# A nanobody against the DUF2097 domain-containing protein from Methanobacteriales

Target: MVKEIKMSAEEAIEYVRENVQIRDILEISYNRIFAPGEVLNIISEDEETGEGLRVSLQLNGEILNQVVDVDFKEIKDDLLELRHIKDGKITIVEVYD

Starting nanobody, numbered sequentially along the chain: QVQLQESGGGLVMTGGSLRLSCAVSGRTDNIYIIAWFRQAPGKEREFVSGMTWDGGVKYSADSVKDRFTISRDKTKNTVYLQMNSLKPEDTAVYYCAAGLSPYFFINSNEDYIDYWGQGTQVTVSS

This is the structural model for those sequences.
Amino acid sequence: MVKEIKMSAEEAIEYVRENVQIRDILEISYNRIFAPGEVLNIISEDEETGEGLRVSLQLNGEILNQVVDVDFKEIKDDLLELRHIKDGKITIVEVYD
Amino acid sequence: QVQLQESGGGLVMTGGSLRLSCAVSGRTDNIYIIAWFRQAPGKEREFVSGMTWDGGVKYSADSVKDRFTISRDKTKNTVYLQMNSLKPEDTAVYYCAAGLSPYFFINSNEDYIDYWGQGTQVTVSS
């Protein structure tokens, strides 16, 4: 089952905070970067506004077997798309300007 | 047309801390990845820590990931490497490096680096 949703960047970050869990697959596209991987850790940095979100991904590319840390506060303005895969369900979040 | 200038190297005792700086100038609008590499005597140069220029994605070699942190000051074009819990094995010349190509945003391989700094010596004594 594939579901497509259009959101603002801030709404997309809230989607991750509310719906993405450790061991889910999350594929992040921003600017010229594509980071597809399994979620290893999610850290919400709660300043009064709840703005911070950091996700650790085990990348699943053939030659890039690397753990990376993604800071959504830093990529927000360039975020293009998120793909969230959980239990055979695919949610595609398209980020509008 | 990117210039990289490292600073902050020196002599430090085991267990100590040091922060390296890399001043980045020139055509910075094309920088995709910024990273630190190091070369110890008698060894090949190796990846230490890297990040996308915007700071959105960071990654480090396993040997340093719990001790070293890469960052950038958004108000300046200065990149830092904070090095904590230093060990004699960290003794090396440290190089700042910039890549212009977004090849998998992972620049742990030197082949994707377009510009190098001159290096700064870090010596960790027992």
């Amino acid at each position: 089952m594939v579901k497509e949703i259009k959101m603002s960047a801030e709404e997309a970050i809230e989607y991750v905070r509310e719906n993405v869990q450790i061991r889910d697959i999350l594929e992040i596209s921003y600017n010229r970067i594509f980071a597809p991987g399994e979620v290893l850790n999610i850290i919400s940095e709660d300043e009064e506004t709840g703005e911070g979100l950091r996700v650790s991904l085990q990348l699943n590319g053939e030659i890039l077997n690397q753990v990376v840390d993604v800071d959504f506060k830093e990529i927000k303005d360039d975020l293009l798309e998120l793909r969230h895969i959980k239990d055979g369900k695919i949610t595609i979040v398209e980020v509008y300007d | 047309q990117v210039q990289l200038q490292e600073s902050g190297g020196g002599l430090v005792m085991t267990g100590g801390s040091l922060r390296l700086s890399c001043a980045v100038s020139g055509r910075t609008d094309n920088i995709y990845i910024i990273a630190w590499f190091r070369q110890a005597p008698g060894k090949e140069r190796e990846f230490v820590s890297g990040m996308t220029w915007d700071g959105g994605v960071k990654y480090s070699a396993d040997s340093v990931k719990d001790r070293f942190t890469i960052s950038r000051d958004k108000t300046k074009n200065t990149v830092y490497l904070q090095m904590n819990s230093l060990k004699p094995e960290d003794t090396a010349v440290y190089y700042c490096a910039a890549g212009l190509s977004p090849y998998f945003f992972i620049n742990s391989n030197e082949d994707y680096i377009d510009y190098w700094g001159q290096g700064t010596q870090v010596t960790v004594s027992s």

All structures and binding effects described here were computed, and none was measured.

## CDR2 and its neighbouring loops

Trial 1 changed the binder's G to Y at position 56 in CDR2, and P to I at 102 and F to Y at 104 in CDR3. G56 had made a backbone-to-backbone hydrogen bond with the target's D71, while P102 rested on target R32 and F104 grazed target L64. The predicted consequence was greatly weakened binding relative to the starting design, the first baseline. No reliable pose emerged, perhaps because a ring crowded the closely paired backbones.

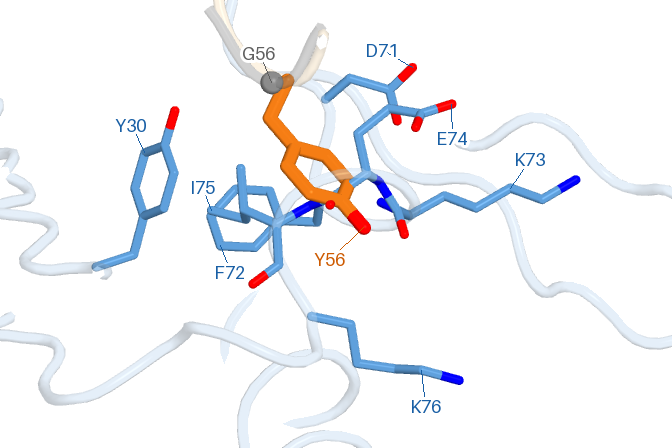
G to Y at position 56 on the earlier pose, with the old residue gray, the new orange, and target residues including Y30 and D71 blue. Here and below, any dashes link polar atoms that lie close in one sampled model; only those that persist from model to model count as bonds in the text.

Trial 2 introduced D to Y at position 54, V to S at 57 and F to V at 105. D54 had packed against and hydrogen-bonded to target Y30, near the like-charged target D78. V57 had touched target Y30 and V68, and F105 target F34. The computed verdict was strongly unfavorable. The complex could not be placed with confidence, and shrinking the hydrophobic side chains may have removed needed packing.

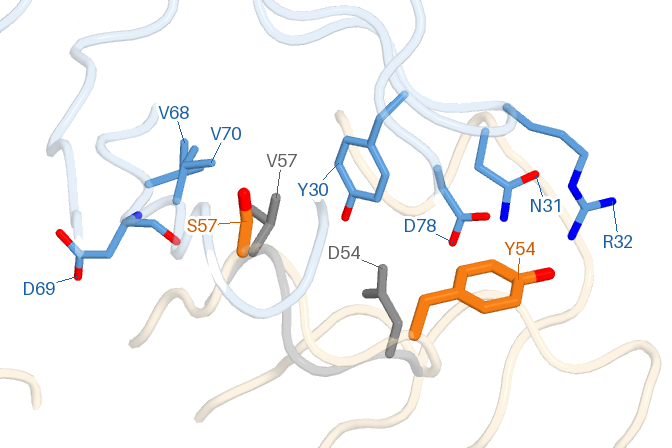
V to S at 57 and D to Y at 54, overlaid on the earlier pose near target Y30, V68 and D78.

Trial 3 made Y to I at position 32 in CDR1, T to N at 52 and Y to F at 59. Y32 and T52 had leaned on target I33, with T52 also hydrogen-bonding to target Y30, and Y59 had covered target Q66 and V68. In the baseline, these mutations shifted predicted binding sharply for the worse. With no dependable pose, the cause remained open.

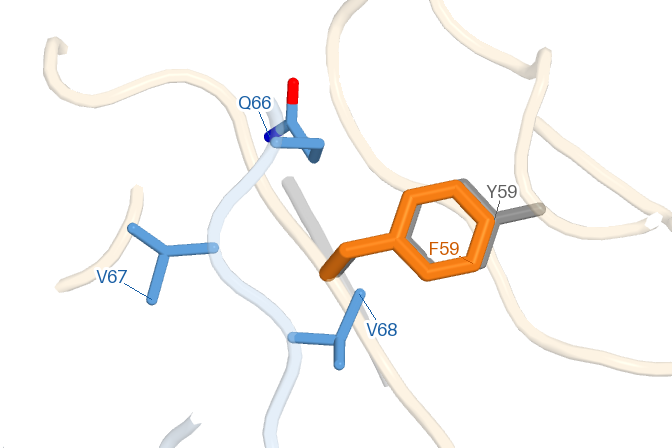
Y to F at 59 beside target Q66, V67 and V68.

Trial 4 combined G to F at position 56, P to F at 102 and F to L at 104. The old residues had met the target's D71 backbone, R32 and L64, respectively, the last only lightly. Calculations indicated that the set strongly disfavored complex formation. The binding mode was undefined, again consistent with little room at 56.

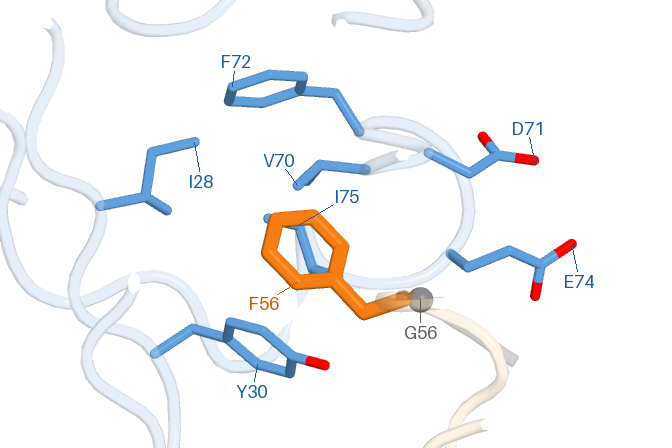
G to F at 56, overlaid on the earlier pose near target Y30, D71 and I75.

Trial 5 changed G to S at position 55, Y to T at 103 and F to N at 105. G55 had brushed target D71 and E74, Y103 had no lasting contact, and F105 lay against target F34. The variant was predicted to be a much worse binder. It had no trustworthy pose, possibly because a small amide was a poor substitute for ring-against-ring packing.

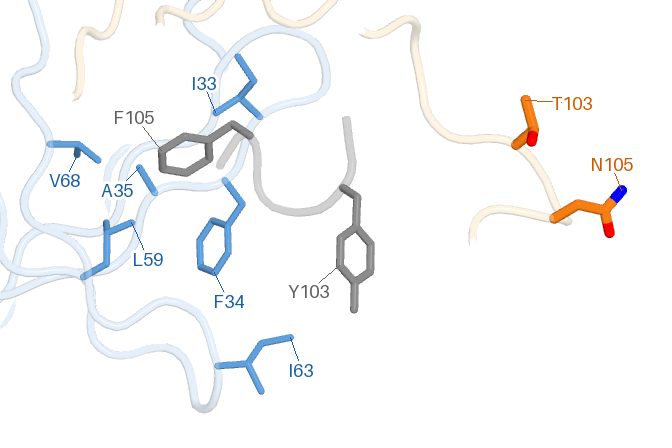
F to N at 105 and Y to T at 103, overlaid on the earlier pose near target F34 and I63.

Trial 6 brought Y to D at position 32, G to R at 56 and Y to I at 103. Y32 had contacted target I33, G56 had paired with target D71, and Y103 had been largely free. Against the baseline, the modelled outcome was a heavy loss. No clear pose formed, although arginine might have complemented the nearby acidic target residues.

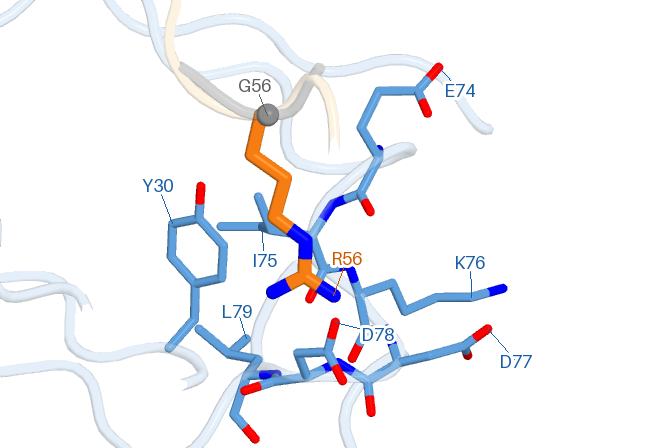
G to R at 56, overlaid on the earlier pose near target E74, D77 and D78.

Trial 7 made D to Q at position 54, G to Y at 56 and I to F at 106. D54 and G56 had hydrogen-bonded to target Y30 and D71, respectively, and I106 had skimmed target L59, L64 and V68. Much weaker binding was the predicted result. The pose was unresolved, so any relief of repulsion from target D78 was apparently outweighed.

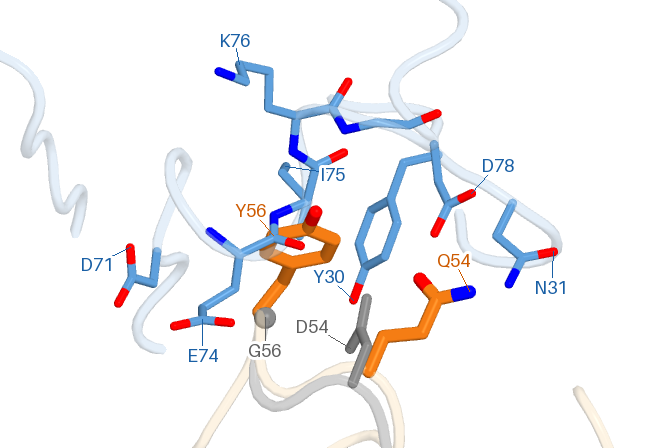
G to Y at 56 and D to Q at 54, overlaid on the earlier pose near target Y30, D71 and D78.

Trial 8 introduced G to D at position 56, Y to G at 59 and P to R at 102. These had engaged target D71, target Q66 and V68, and target R32, respectively. The prediction was very unfavorable. No convincing complex appeared. Plausibly, both new charges faced like charges, while glycine left the target's V68 less covered.

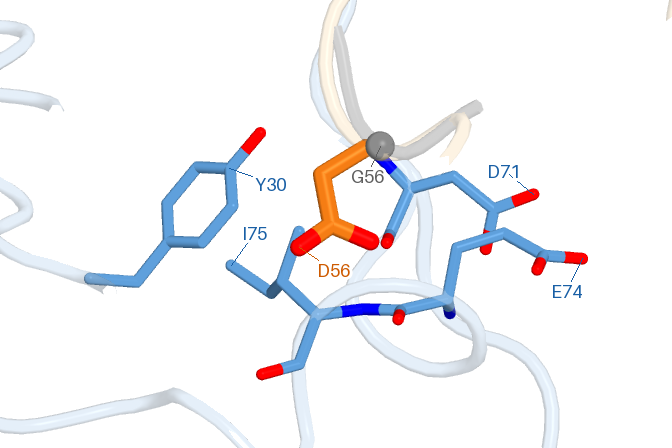
G to D at 56, overlaid on the earlier pose near target D71 and E74.

## Around the target's R32, I33 and L64

Trial 9 changed Y to L at position 32, P to G at 102 and F to E at 104. Y32 had rested on target I33 and P102 on target R32, while F104 barely reached target L64. Together, the mutations shifted predicted binding favorably, and all were carried into a new baseline. L32 kept the I33 contact, G102 made no persistent contact, and E104 lightly touched target R32, I33 and F34. A more flexible loop or an acid near the arginine may have helped, but neither was isolated.

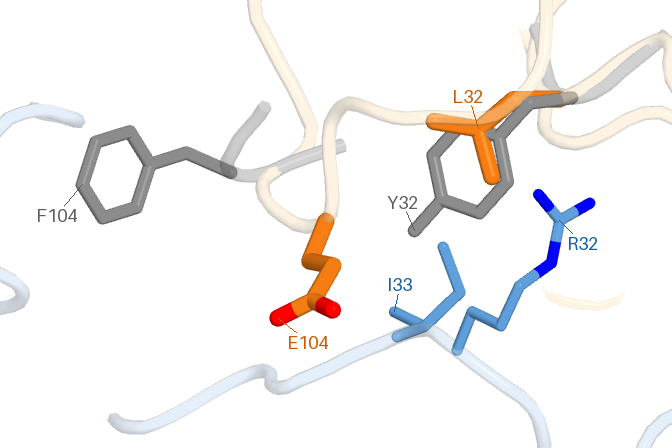
F to E at 104 and Y to L at 32 near target R32 and I33, with the old binder overlaid on the new pose.

Trial 10 made Y to F at positions 59 and 103, and E to R at 104. Y59 had covered target Q66 and V68, Y103 had grazed target I63, and E104 had brushed target R32, I33 and F34. The calculations strongly disfavored this complex. F59 and R104 kept those neighbours and F103 met target I33, but the pose moved and binder S60 lost its backbone hydrogen bond to target Q66. Positive charge near target R32 may have contributed.

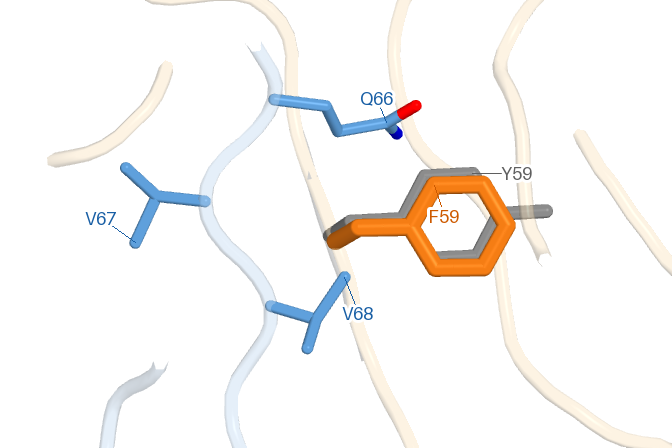
Y to F at 59 with target Q66, V67 and V68.

Trial 11 combined I to W at position 31, D to Y at 54 and G to N at 102. I31 had just reached target R32, D54 had bonded to target Y30, and G102 had no steady partner. This was probably a far worse binder, according to the prediction. As in trial 2, a variant with tyrosine at 54 had no settled pose, suggesting that the ring fitted poorly beside target Y30.

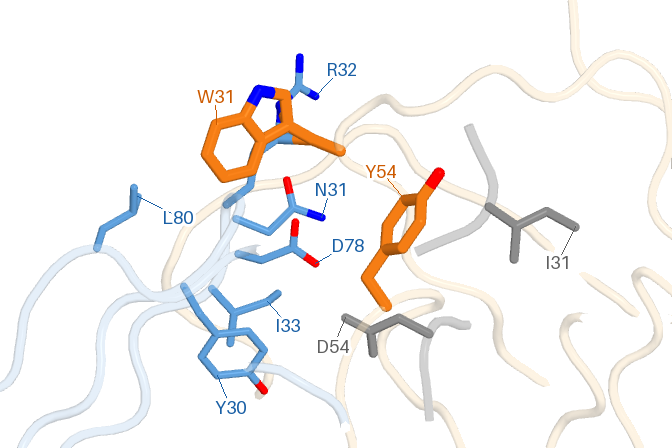
D to Y at 54 and I to W at 31 near target Y30, R32 and D78.

Trial 12 introduced I to F at position 31, Y to P at 103 and E to Y at 104. All had touched the target only lightly: I31 at R32, Y103 at I63, and E104 at R32, I33 and F34. The computed outcome was a gain, and this variant became the baseline. Y104 packed on target L64, P103 had no steady contact, and binder F31 and N30 formed backbone hydrogen bonds to target R32. Binder L32 now rested on R32 as well, and F105 gained contact with target I33 as I106 lost it. The loops seemed to have reseated together, perhaps aided by proline's rigidity.

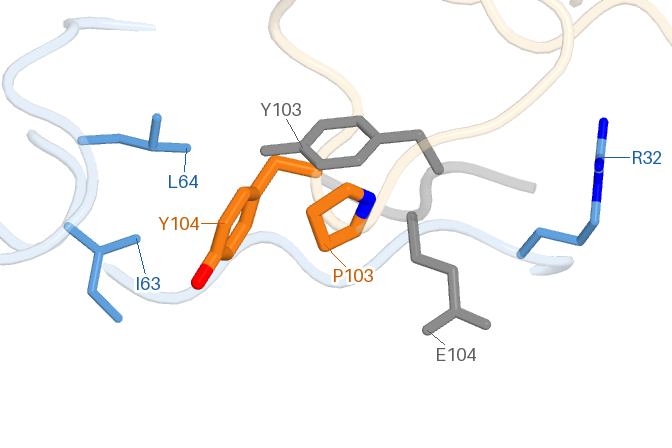
E to Y at 104 and Y to P at 103 near target R32, I63 and L64.

Trial 13 changed T to S at position 52, L to R at 100 and Y to L at 104. T52 had engaged target Y30 and I33, L100 had grazed target R32, and Y104 had lain on target L64. Weaker predicted binding followed. S52 kept the hydrogen bond to Y30 but lost the I33 packing, probably for lack of threonine's methyl group. R100 sat near the like-charged R32, L104 only brushed target R32, I33 and F34, and binder F105 traded target I33 for L64.

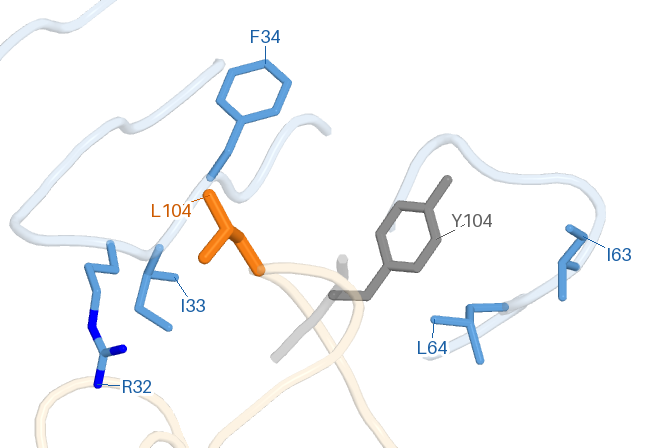
Y to L at 104 among target R32, I33, F34 and L64.

## Around the target's Y30 and R32

Trial 14 made T to M at position 52, D to N at 54 and G to F at 55. T52 and D54 had hydrogen-bonded to target Y30, and G55 had skimmed target E74. The modelled verdict was heavily unfavorable. No credible pose remained, perhaps because the mutations disturbed both the CDR2 turn and its polar grip on Y30.

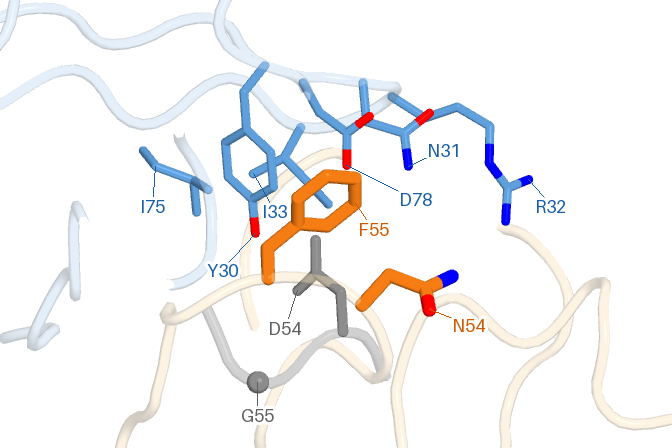
G to F at 55 and D to N at 54, overlaid on the earlier pose near target Y30, I75 and D78.

Trial 15 brought T to M at position 52, L to D at 100 and Y to V at 104. T52 had contacted target Y30 and I33, L100 had barely met target R32, and Y104 had covered target L64. Predicted binding fell far below the baseline. M52 still touched I33, V104 moved to target R32 and I33, and D100 found no stable partner. Binder L32 lost its packing on R32, and both 52 and 54 lost their hold on Y30. New backbone hydrogen bonds from binder G55 to target Y30 and G56 to target E74 apparently did not compensate.

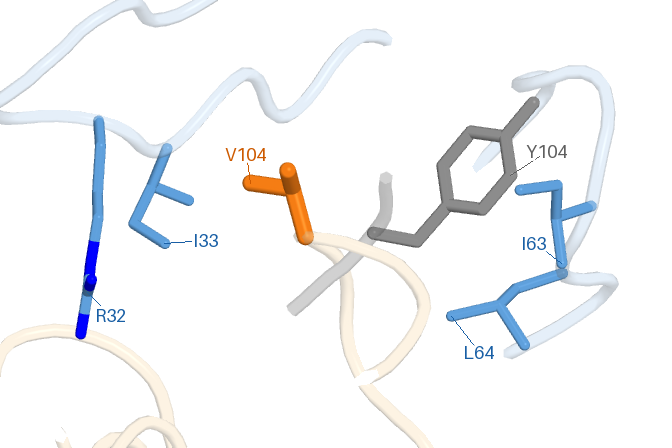
Y to V at 104 near target R32, I33 and L64.

Trial 16 introduced N to R at position 30, L to W at 32 and Y to L at 104. N30 had made a backbone hydrogen bond to target R32, L32 had packed against it, and Y104 had met target L64. The calculations weighed strongly against complex formation. W32 touched target R32 and I33, and L104 also touched I33, but the backbone bonds from binder positions 30 and 31 disappeared. Added bulk and positive charge may have displaced CDR1.

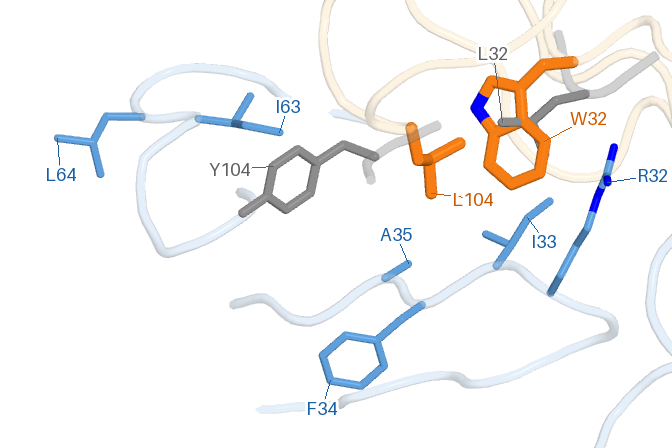
Y to L at 104 and L to W at 32 near target R32, I33 and L64.

## The target's D69–D71 strand and nearby contacts

Trial 17 changed L to R at position 32, G to A at 56 and F to I at 105. L32 had rested on target R32, G56 had paired with target D71, and F105 had spanned target I33, F34 and A35. The prediction pointed to a much poorer binder. The pose was uncertain, and charge repulsion, crowding or lost aromatic packing could each have been responsible.

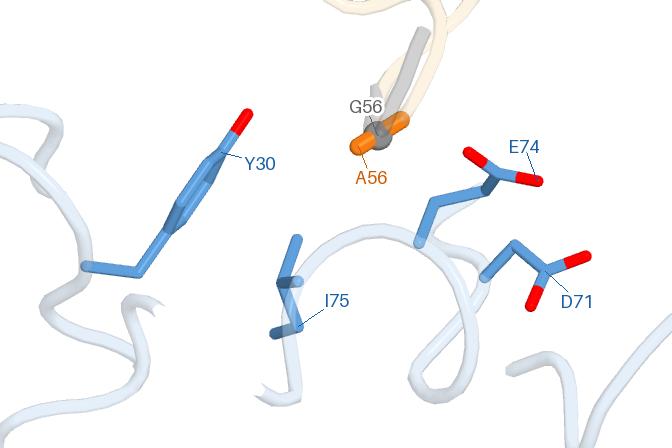
G to A at 56 near target Y30, D71 and E74.

Trial 18 combined F to Y at position 31, G to D at 56 and K to V at 58. The old residues had made backbone hydrogen bonds to target R32, D71 and D69, respectively. Relative to the baseline, the computed outcome was a large loss. No firm pose was found. Adding an acid and removing a lysine probably suited this acidic strand poorly.

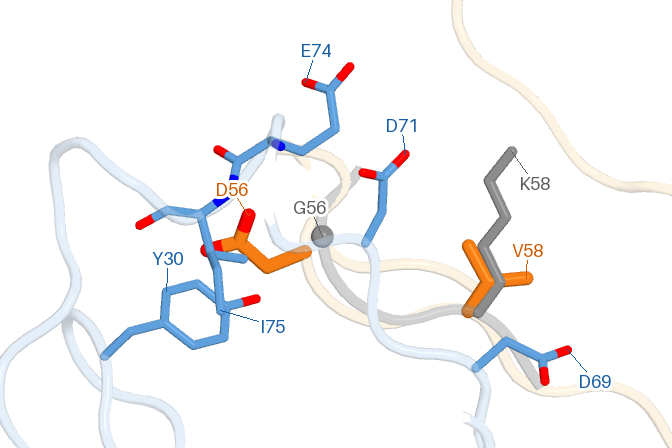
G to D at 56 and K to V at 58, overlaid on the earlier pose near target D69, D71 and E74.

## The whole interface

The best design came from trial 12, with predicted binding far better than the start and a moderately confident modelled interface. It carried F31, L32, G102, P103 and Y104 from trials 9 and 12.

Final sequence: QVQLQESGGGLVMTGGSLRLSCAVSGRTDNFLIIAWFRQAPGKEREFVSGMTWDGGVKYSADSVKDRFTISRDKTKNTVYLQMNSLKPEDTAVYYCAAGLSGPYFINSNEDYIDYWGQGTQVTVSS

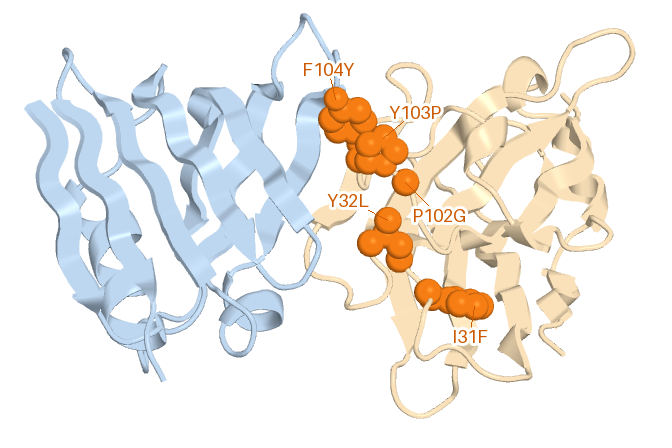
The final complex, with the target pale blue, the binder pale orange and the changed side chains as orange spheres.

Because mutations always came in groups, preferences at single positions remained inferences. The predictions favored leaving CDR2 intact, with G56 and K58 pairing backbones with target D71 and D69. Small polar T52 and D54 held target Y30, and V57 and Y59 covered target V68. From the binder's framework, S60 bonded to target Q66 and K74 formed a salt bridge with target E74. Every variant that replaced G55, G56 or D54 lost a reliable pose.

Elsewhere, the predictions favored CDR1 backbone bonds from positions 30 and 31 to target R32, with a mid-sized hydrophobic residue at 32. In CDR3 they favored aromatic rings at 104, against target L64, and at 105, across target I33, F34 and A35, with aliphatic I106 on target L59, L64, Q66 and V68. They disfavored designs that added arginine near target R32, put any side chain at 56, or shrank F105.